Shaping an antibody against a bacterial DUF86 protein

The target is a bacterial DUF86 domain-containing protein, or possibly one domain of it: MELLQKLKLLEENISILENIKEHVKLEDITANKRYEWELRYGLFESIQIIIDVSCKVTSYYNLGNPKNYRECIELLGKFNYINASHIKKYISMIGLRNLLIHEYATIDSEKLYDFLNSIDDFKNFIEEIRSNI

The starting binder is an antibody Fv: VH: QVQLQQSGPELVRPGVSVKISCKGSGHTFDFVITHWVRQSHVKSLEWIGVIAPYLDYINYNQRFKGKATMTVDKSSSTAYLELARLTSEDSAIYYCSRHLAYDDEKTAYWGQGTTLTVSS VL: DIMLTQSPLSLPVSLGDQASISCRSSQGLLDIGGYYLLEWYLQKPGQSPKLLIYKVSNRASGVPDRFSGSGSGTDFILKISRVEAEDLGVYYCFQIFDKPSTFGGGTKLEIK

Backbone model:
Amino acid sequence: MELLQKLKLLEENISILENIKEHVKLEDITANKRYEWELRYGLFESIQIIIDVSCKVTSYYNLGNPKNYRECIELLGKFNYINASHIKKYISMIGLRNLLIHEYATIDSEKLYDFLNSIDDFKNFIEEIRSNI
Amino acid sequence: QVQLQQSGPELVRPGVSVKISCKGSGHTFDFVITHWVRQSHVKSLEWIGVIAPYLDYINYNQRFKGKATMTVDKSSSTAYLELARLTSEDSAIYYCSRHLAYDDEKTAYWGQGTTLTVSS
Amino acid sequence: DIMLTQSPLSLPVSLGDQASISCRSSQGLLDIGGYYLLEWYLQKPGQSPKLLIYKVSNRASGVPDRFSGSGSGTDFILKISRVEAEDLGVYYCFQIFDKPSTFGGGTKLEIK
Repeated sequence: MELLQKLKLLEENISILENIKEHVKLEDITANKRYEWELRYGLFESIQIIIDVSCKVTSYYNLGNPKNYRECIELLGKFNYINASHIKKYISMIGLRNLLIHEYATIDSEKLYDFLNSIDDFKNFIEEIRSNI
Repeated sequence: QVQLQQSGPELVRPGVSVKISCKGSGHTFDFVITHWVRQSHVKSLEWIGVIAPYLDYINYNQRFKGKATMTVDKSSSTAYLELARLTSEDSAIYYCSRHLAYDDEKTAYWGQGTTLTVSS
Repeated sequence: DIMLTQSPLSLPVSLGDQASISCRSSQGLLDIGGYYLLEWYLQKPGQSPKLLIYKVSNRASGVPDRFSGSGSGTDFILKISRVEAEDLGVYYCFQIFDKPSTFGGGTKLEIK
């Protein structure tokens, strides 16, 4: 139940991010701080859900004793809950999440906008988890 | 143990370039964030920029654009700072600092510093 | 650029005293997530800076609990409850809220 609720929240966030990608241009992000905030928060929350789901699946199926978020994702790949070829991409999302909340000023608007290309990776994660739980 | 080793002190004439290295050990390099900072007697600490190779991302303090170029060599776990068209105002101690991108807590590791002296 | 103004510039203390160091920002540092994006560093003589506090009040790993940070809006304080000899050096605040990230001018903690 809680796991399925988190996946639903991720789908809702993806819909918001798709709307931003379709209707908001890079120029709008640089000109309007509220668009930048929406994009930052949408990306952060989506990645946080991916992390939470990864570690919950690891715990629920007793896949190991991960020491950090990276190991949760690695265990999912090891036991085929996600596509092993996507492991590095999902791990890089942890780095983005940390950049968004610990290194706020280091990401410019252009790079932030480019992370909308991660929407397909978020969708792949949902499909992979649902297919194997 | 994470350790950062910087290249040794440099004494150079104005107008040349130098390249400072920052080699890491005790961590995997794939998911690190490297900052460069300089410290002079006059201006104290100044942030130069950040490089996050796992995101194909580099951001420079505008004041250092055209002066500083940051690169990495993943195979040797080494970050580089190149400084061009040096003047006496570039004389400072240059530090690298690293953060492991996947840590849950913020931990900053620092190199020992590289003293750059630009004199005629 | 965001200016961080520290006070005092020099803080003479006796060992065992409480010390307070102020950092004032030219603008607010609160992000959309509800965190103040301000850090504190200590640089001991001849050493590189060391992270003490991040997000105003979170102690970095290995930092003794006699160090505490507080503040909101534009005004931030680092406190040392009982100064020890190893605490001597220059303290810097650092903001990561807006580009470029900037340091305060420093506060030298020294023995009377």

The site is mostly helical. The heavy chain meets target R70 and the stretch from I91 to K111, while the light chain reaches target W37 and the region around Y104. Numbering runs sequentially along each chain, without an antibody scheme. Every structure here is computed, and each gain, loss or tie is an estimate, not a measurement. Each candidate is compared with the template, the best design so far.

In what direction, if any, would light-chain G33F move predicted binding?

Result: Upward. Glycine makes no steady contact from this CDR-L1 position, whereas phenylalanine packs against target Y41, F44 and Y104. The ring probably helps by covering an aromatic patch that was going unused. The edit enters the template.

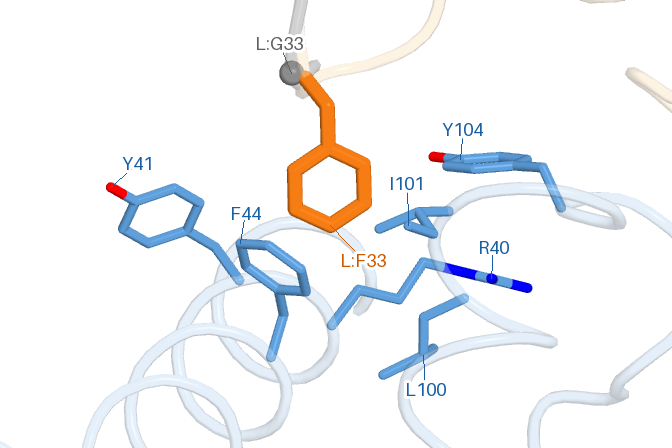
Light-chain G33F near target Y41, F44 and Y104, with the old side chain gray, the new one orange and target residues blue. Each close-up shows one of several predicted models, with close polar atoms joined by dashes; the text counts only contacts that most of the models share.

What's the likely effect of light-chain I32S/K99Y?

Result: No real change in predicted binding. In CDR-L1, serine keeps isoleucine's contact with target W37 and adds hydrogen bonding to target Y104. In CDR-L3, tyrosine replaces a loosely engaged lysine and hydrogen-bonds to target T106. Heavy-chain contacts lost elsewhere may offset these additions. The template stands.

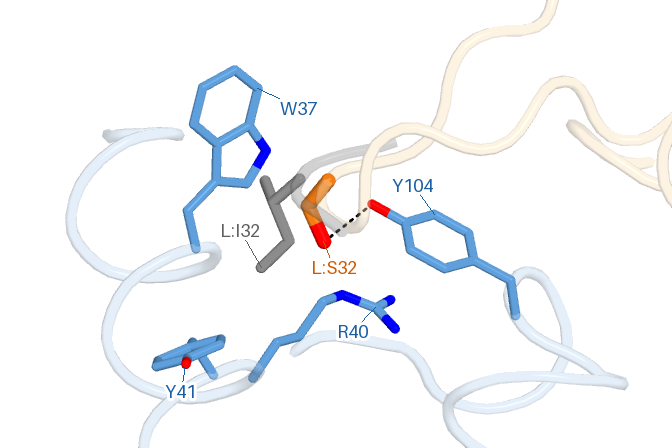
Light-chain I32S near target W37, R40, Y41 and Y104.

Is light-chain F97L predicted to help or hurt?

Result: It helps. Phenylalanine only grazes target Y104 and A105 from CDR-L3, while leucine settles against Y104. The smaller, branched side chain may simply fit better there. The edit is kept.

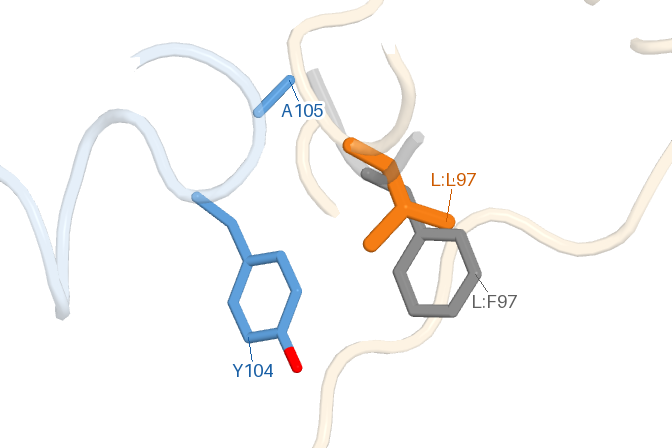
Light-chain F97L near target Y104 and A105.

Which way, if any, would heavy-chain Y102V move modelled binding?

Result: It stays put. This CDR-H3 residue trades tyrosine's packing on target N68 and R70 for valine's on target I91 and I94. One surface seems about as useful as the other, and the tyrosine remains.

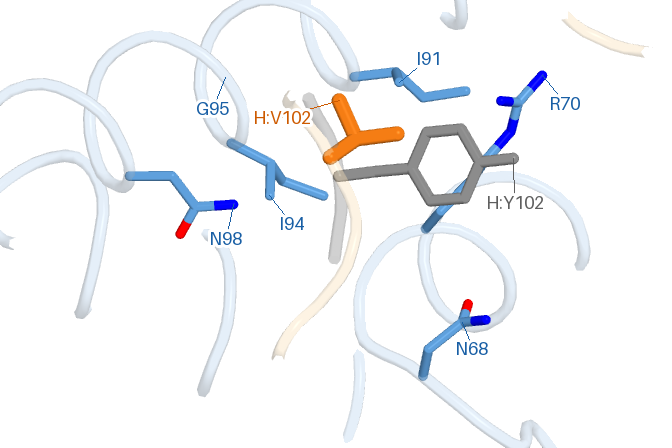
Heavy-chain Y102V near target N68, R70, I91 and I94.

What should we expect from heavy-chain L55F with light-chain I32L?

Result: A predicted loss in binding. In CDR-H2, phenylalanine extends leucine's contact with target L96 to G95, L99 and F115, but neighboring heavy-chain Y54 loses its hydrogen bond to target G95. Light-chain L32 packs much as isoleucine did, minus a backbone hydrogen bond to target Y41. Either edit could be responsible, and neither is kept.

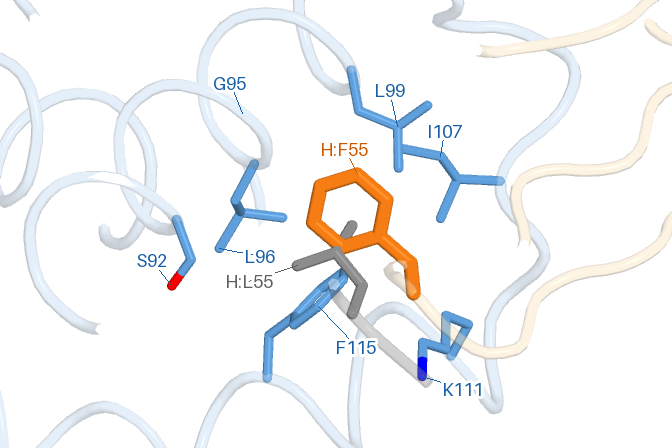
Heavy-chain L55F near target G95, L96, L99 and F115.

Does light-chain F33D/L97F help or hurt in the model?

Result: It hurts badly. Aspartate gives up the ring's packing on target Y41, F44, L100 and Y104 and rests on I101 instead. The restored light-chain F97 makes only glancing contact, and the antibody shifts its pose. A charge probably suits the aromatic patch poorly, though the candidate also undoes an earlier gain at position 97. Both edits are dropped.

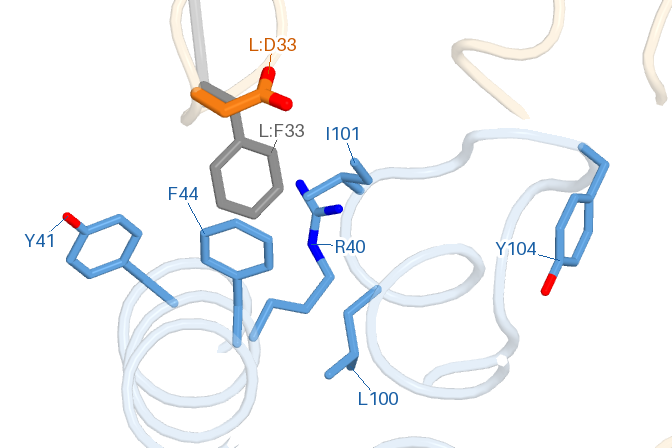
Light-chain F33D near target Y41, F44, L100, I101 and Y104.

Where would heavy-chain L55Q take predicted binding?

Result: Downward. Glutamine keeps the backbone hydrogen bond to target K111 but leaves L96 for G95 and L99. Heavy-chain F31 and Y54 also lose their hold on target S92. Since the candidate with phenylalanine here slipped too, leucine's shape may matter along with its nonpolar character. Leucine stays.

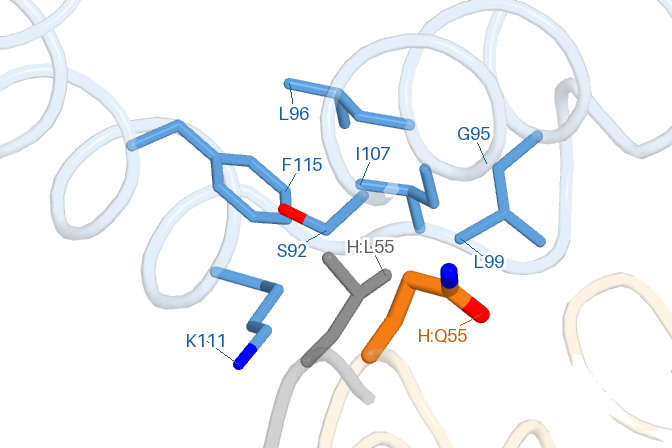
Heavy-chain L55Q near target G95, L96, L99 and K111.

What's the likely effect of heavy-chain D56N/Y57R?

Result: Binding is predicted to weaken. In CDR-H2, position 56 goes from a faint contact with target K111 to nothing steady. Tyrosine at 57 lies along target T106, I107, D108 and K111 and hydrogen-bonds to the backbone there, and arginine abandons all this for a salt bridge to target E110. An exposed ion pair is plausibly a poor trade, although the edits aren't tested separately. The template is unchanged.

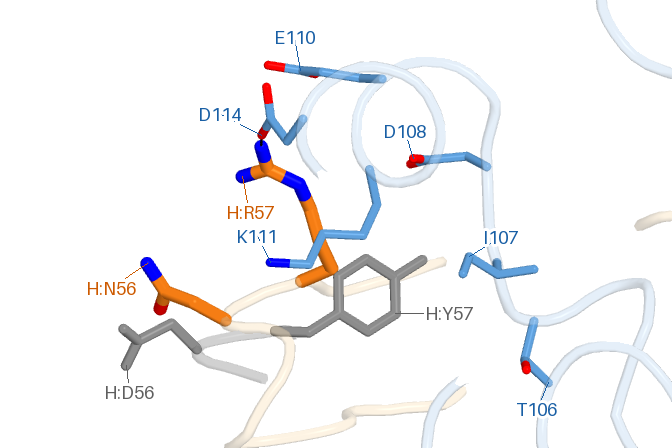
Heavy-chain D56N/Y57R near target T106, I107, D108, E110 and K111.

Is light-chain E39T expected to help or hurt?

Result: Neither. The CDR-L1 glutamate only brushes target H102, and threonine has no lasting contact, so there seems little at stake. The edit is set aside.

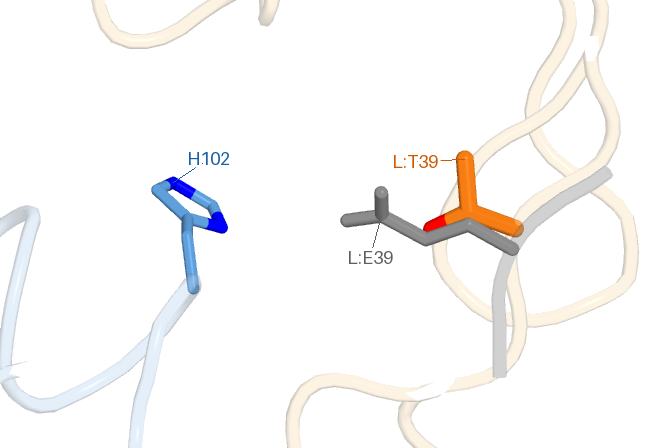
Light-chain E39T near target H102.

In what direction, if any, would heavy-chain D103K with light-chain F33M move computed binding?

Result: Sharply downward. In the template, the backbone of the CDR-H3 aspartate hydrogen-bonds to target N98, and light-chain F33 covers the aromatic patch. The candidate has no reliable pose, so its contacts can't tell us whether the charge reversal, the missing ring or both are to blame. It is discarded.

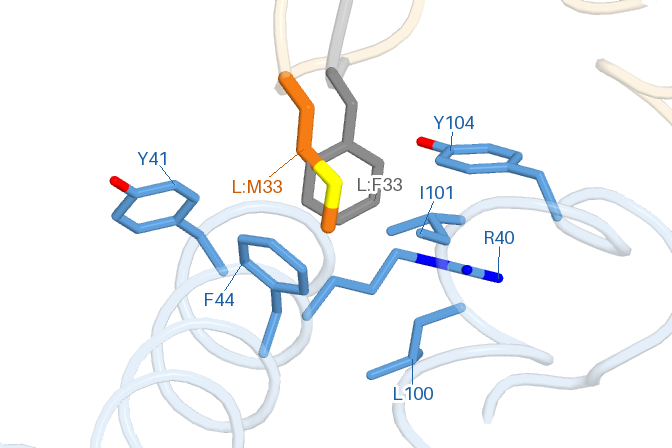
Light-chain F33M near target Y41, F44, L100 and Y104.

What is heavy-chain F31V likely to do?

Result: Little change in binding is expected. The CDR-H1 phenylalanine spans target R70, K88, I91 and S92, while valine retains only I91. That foothold may be enough, or new CDR-H3 hydrogen bonds to target Y69 may compensate. The template keeps phenylalanine.

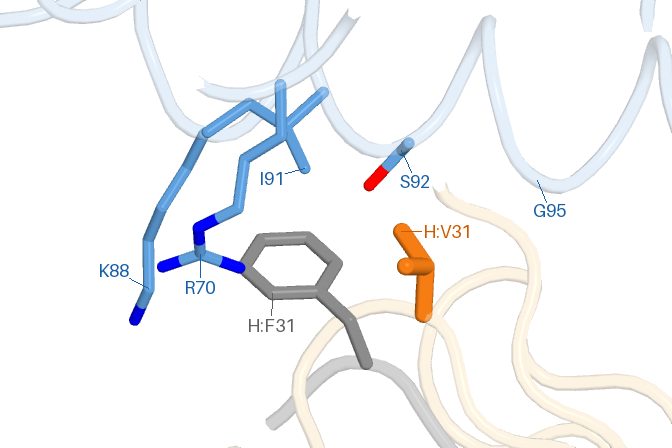
Heavy-chain F31V near target R70, K88, I91 and S92.

Does light-chain F33G/D98S help or hurt predicted binding?

Result: It hurts a great deal. Glycine leaves target Y41, F44, L100 and Y104 without the ring, while serine in CDR-L3 skims target A105 just as aspartate did. The missing ring is the likelier cause, given that adding it alone was a gain. Neither edit goes forward.

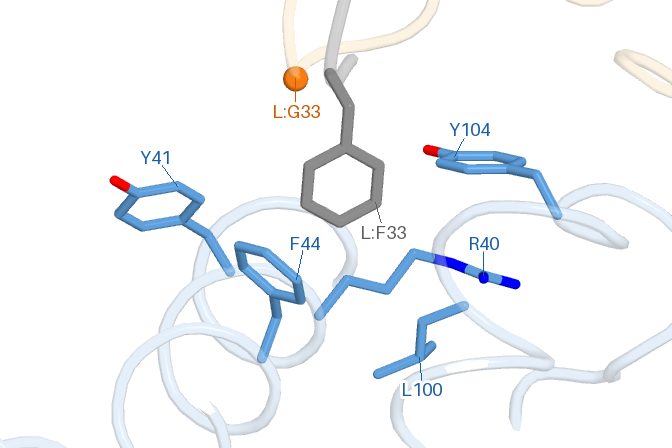
Light-chain F33G near target Y41, F44, L100 and Y104.

Which way, if any, would light-chain Y35T push modelled binding?

Result: Neither way. Threonine loses the CDR-L1 tyrosine's slight contact with target I101, while light-chain K55 picks up a hydrogen bond to that residue's backbone. The position appears peripheral, and the template holds.

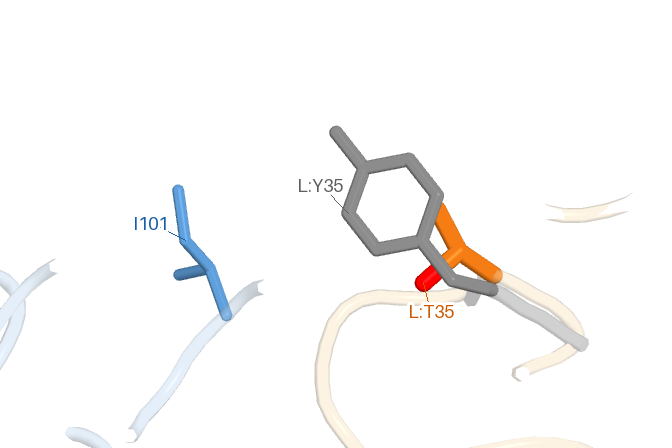
Light-chain Y35T near target I101.

What's the likely effect of heavy-chain F31G/H35N?

Result: A large loss in computed binding. Both sit in CDR-H1. Glycine gives up all the ring's packing, including the target I91 contact that valine preserved, and asparagine fails to reproduce histidine's hydrogen bond to target E103. Either loss could matter, and both edits are rejected.

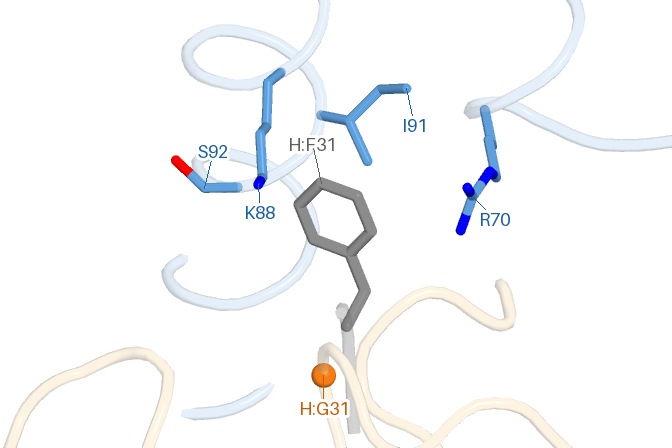
Heavy-chain F31G near target R70, K88, I91 and S92.

Would light-chain D98M be predicted to help or hurt?

Result: Neither. Methionine, like aspartate, sits at the fringe of target A105. A nonpolar side chain apparently offers little where it has so little to touch. Aspartate stays.

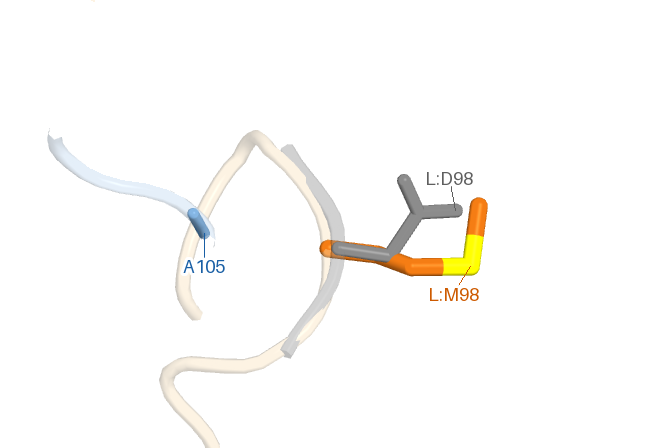
Light-chain D98M near target A105.

In what direction, if any, would light-chain I96L/S101L move predicted binding?

Result: Upward. In CDR-L3, leucine at 96 preserves isoleucine's packing on target E103 and its backbone hydrogen bond with target A105. Position 101 remains marginal, now near target T106 as well as A105. These contacts hardly explain the gain, which may be indirect: heavy-chain H35 gains packing on target E103, and heavy-chain Y57 gains a hydrogen bond to target D108. Both edits join the template.

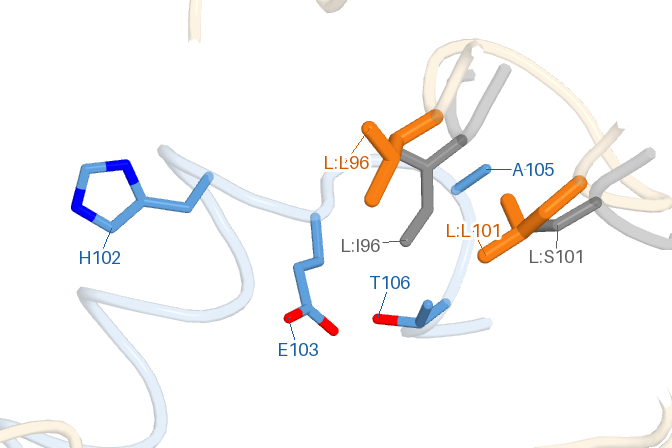
Light-chain I96L/S101L near target H102, E103, A105 and T106.

What should we expect from heavy-chain Y54F with light-chain Y54Q?

Result: A predicted gain in binding. In CDR-H2, phenylalanine keeps the packing on target S92 and G95, loses tyrosine's hydrogen bond to G95, and bonds to S92 through its own backbone. In the light-chain framework, glutamine largely withdraws from target H102, perhaps making room for light-chain K55, which now hydrogen-bonds to H102 and the backbone of target I101. The credit can't be divided, and both edits are kept.

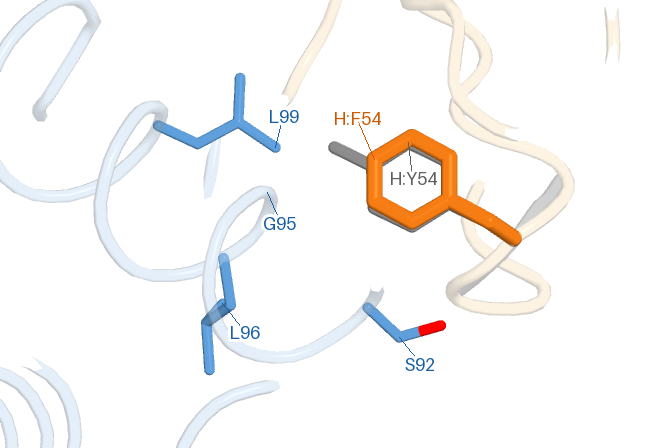
Heavy-chain Y54F near target S92, G95, L96 and L99.

The best design overall carries heavy-chain Y54F and light-chain G33F/Y54Q/I96L/F97L/S101L. It has a confidently modelled interface and is predicted to bind far better than the starting antibody.

Its sequence is: VH: QVQLQQSGPELVRPGVSVKISCKGSGHTFDFVITHWVRQSHVKSLEWIGVIAPFLDYINYNQRFKGKATMTVDKSSSTAYLELARLTSEDSAIYYCSRHLAYDDEKTAYWGQGTTLTVSS VL: DIMLTQSPLSLPVSLGDQASISCRSSQGLLDIFGYYLLEWYLQKPGQSPKLLIQKVSNRASGVPDRFSGSGSGTDFILKISRVEAEDLGVYYCFQLLDKPLTFGGGTKLEIK

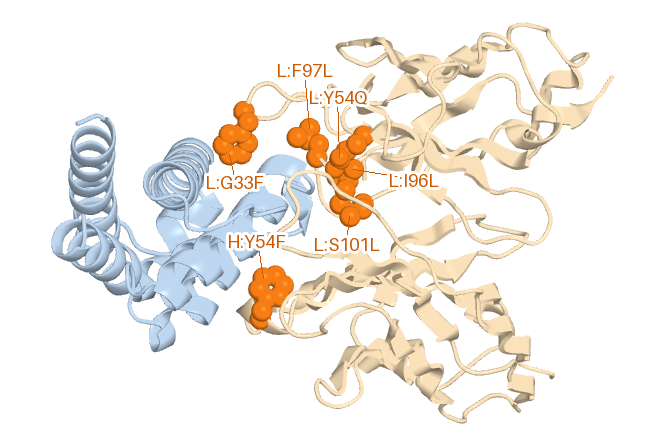
The whole final complex, with the target pale blue, the binder pale orange and side chains that differ from the start as orange spheres.

So what does this target want? The predictions most clearly favor an aromatic ring at light-chain 33, against target Y41, F44 and Y104, with leucine at light-chain 97 beside Y104. In the heavy chain they favor leucine at 55 against target L96, tyrosine at 57 along target T106 to K111, and histidine at 35 bonding to target E103. Heavy-chain 31 seems to need a nonpolar side chain that reaches target I91, and valine will do. The evidence for heavy-chain 31 needing that contact, and for 35 and 57, comes from paired edits. Light-chain I96L/S101L and the two edits at position 54 are likewise favored only as pairs.

The predictions argue against replacing the light-chain 33 ring, making heavy-chain 55 polar, stripping heavy-chain 31 and 35 together, or trading the packing at heavy-chain 57 for a salt bridge. Light-chain 35, 39 and 98 and heavy-chain 102 tolerate the single edits tried, but show no predicted gain from them.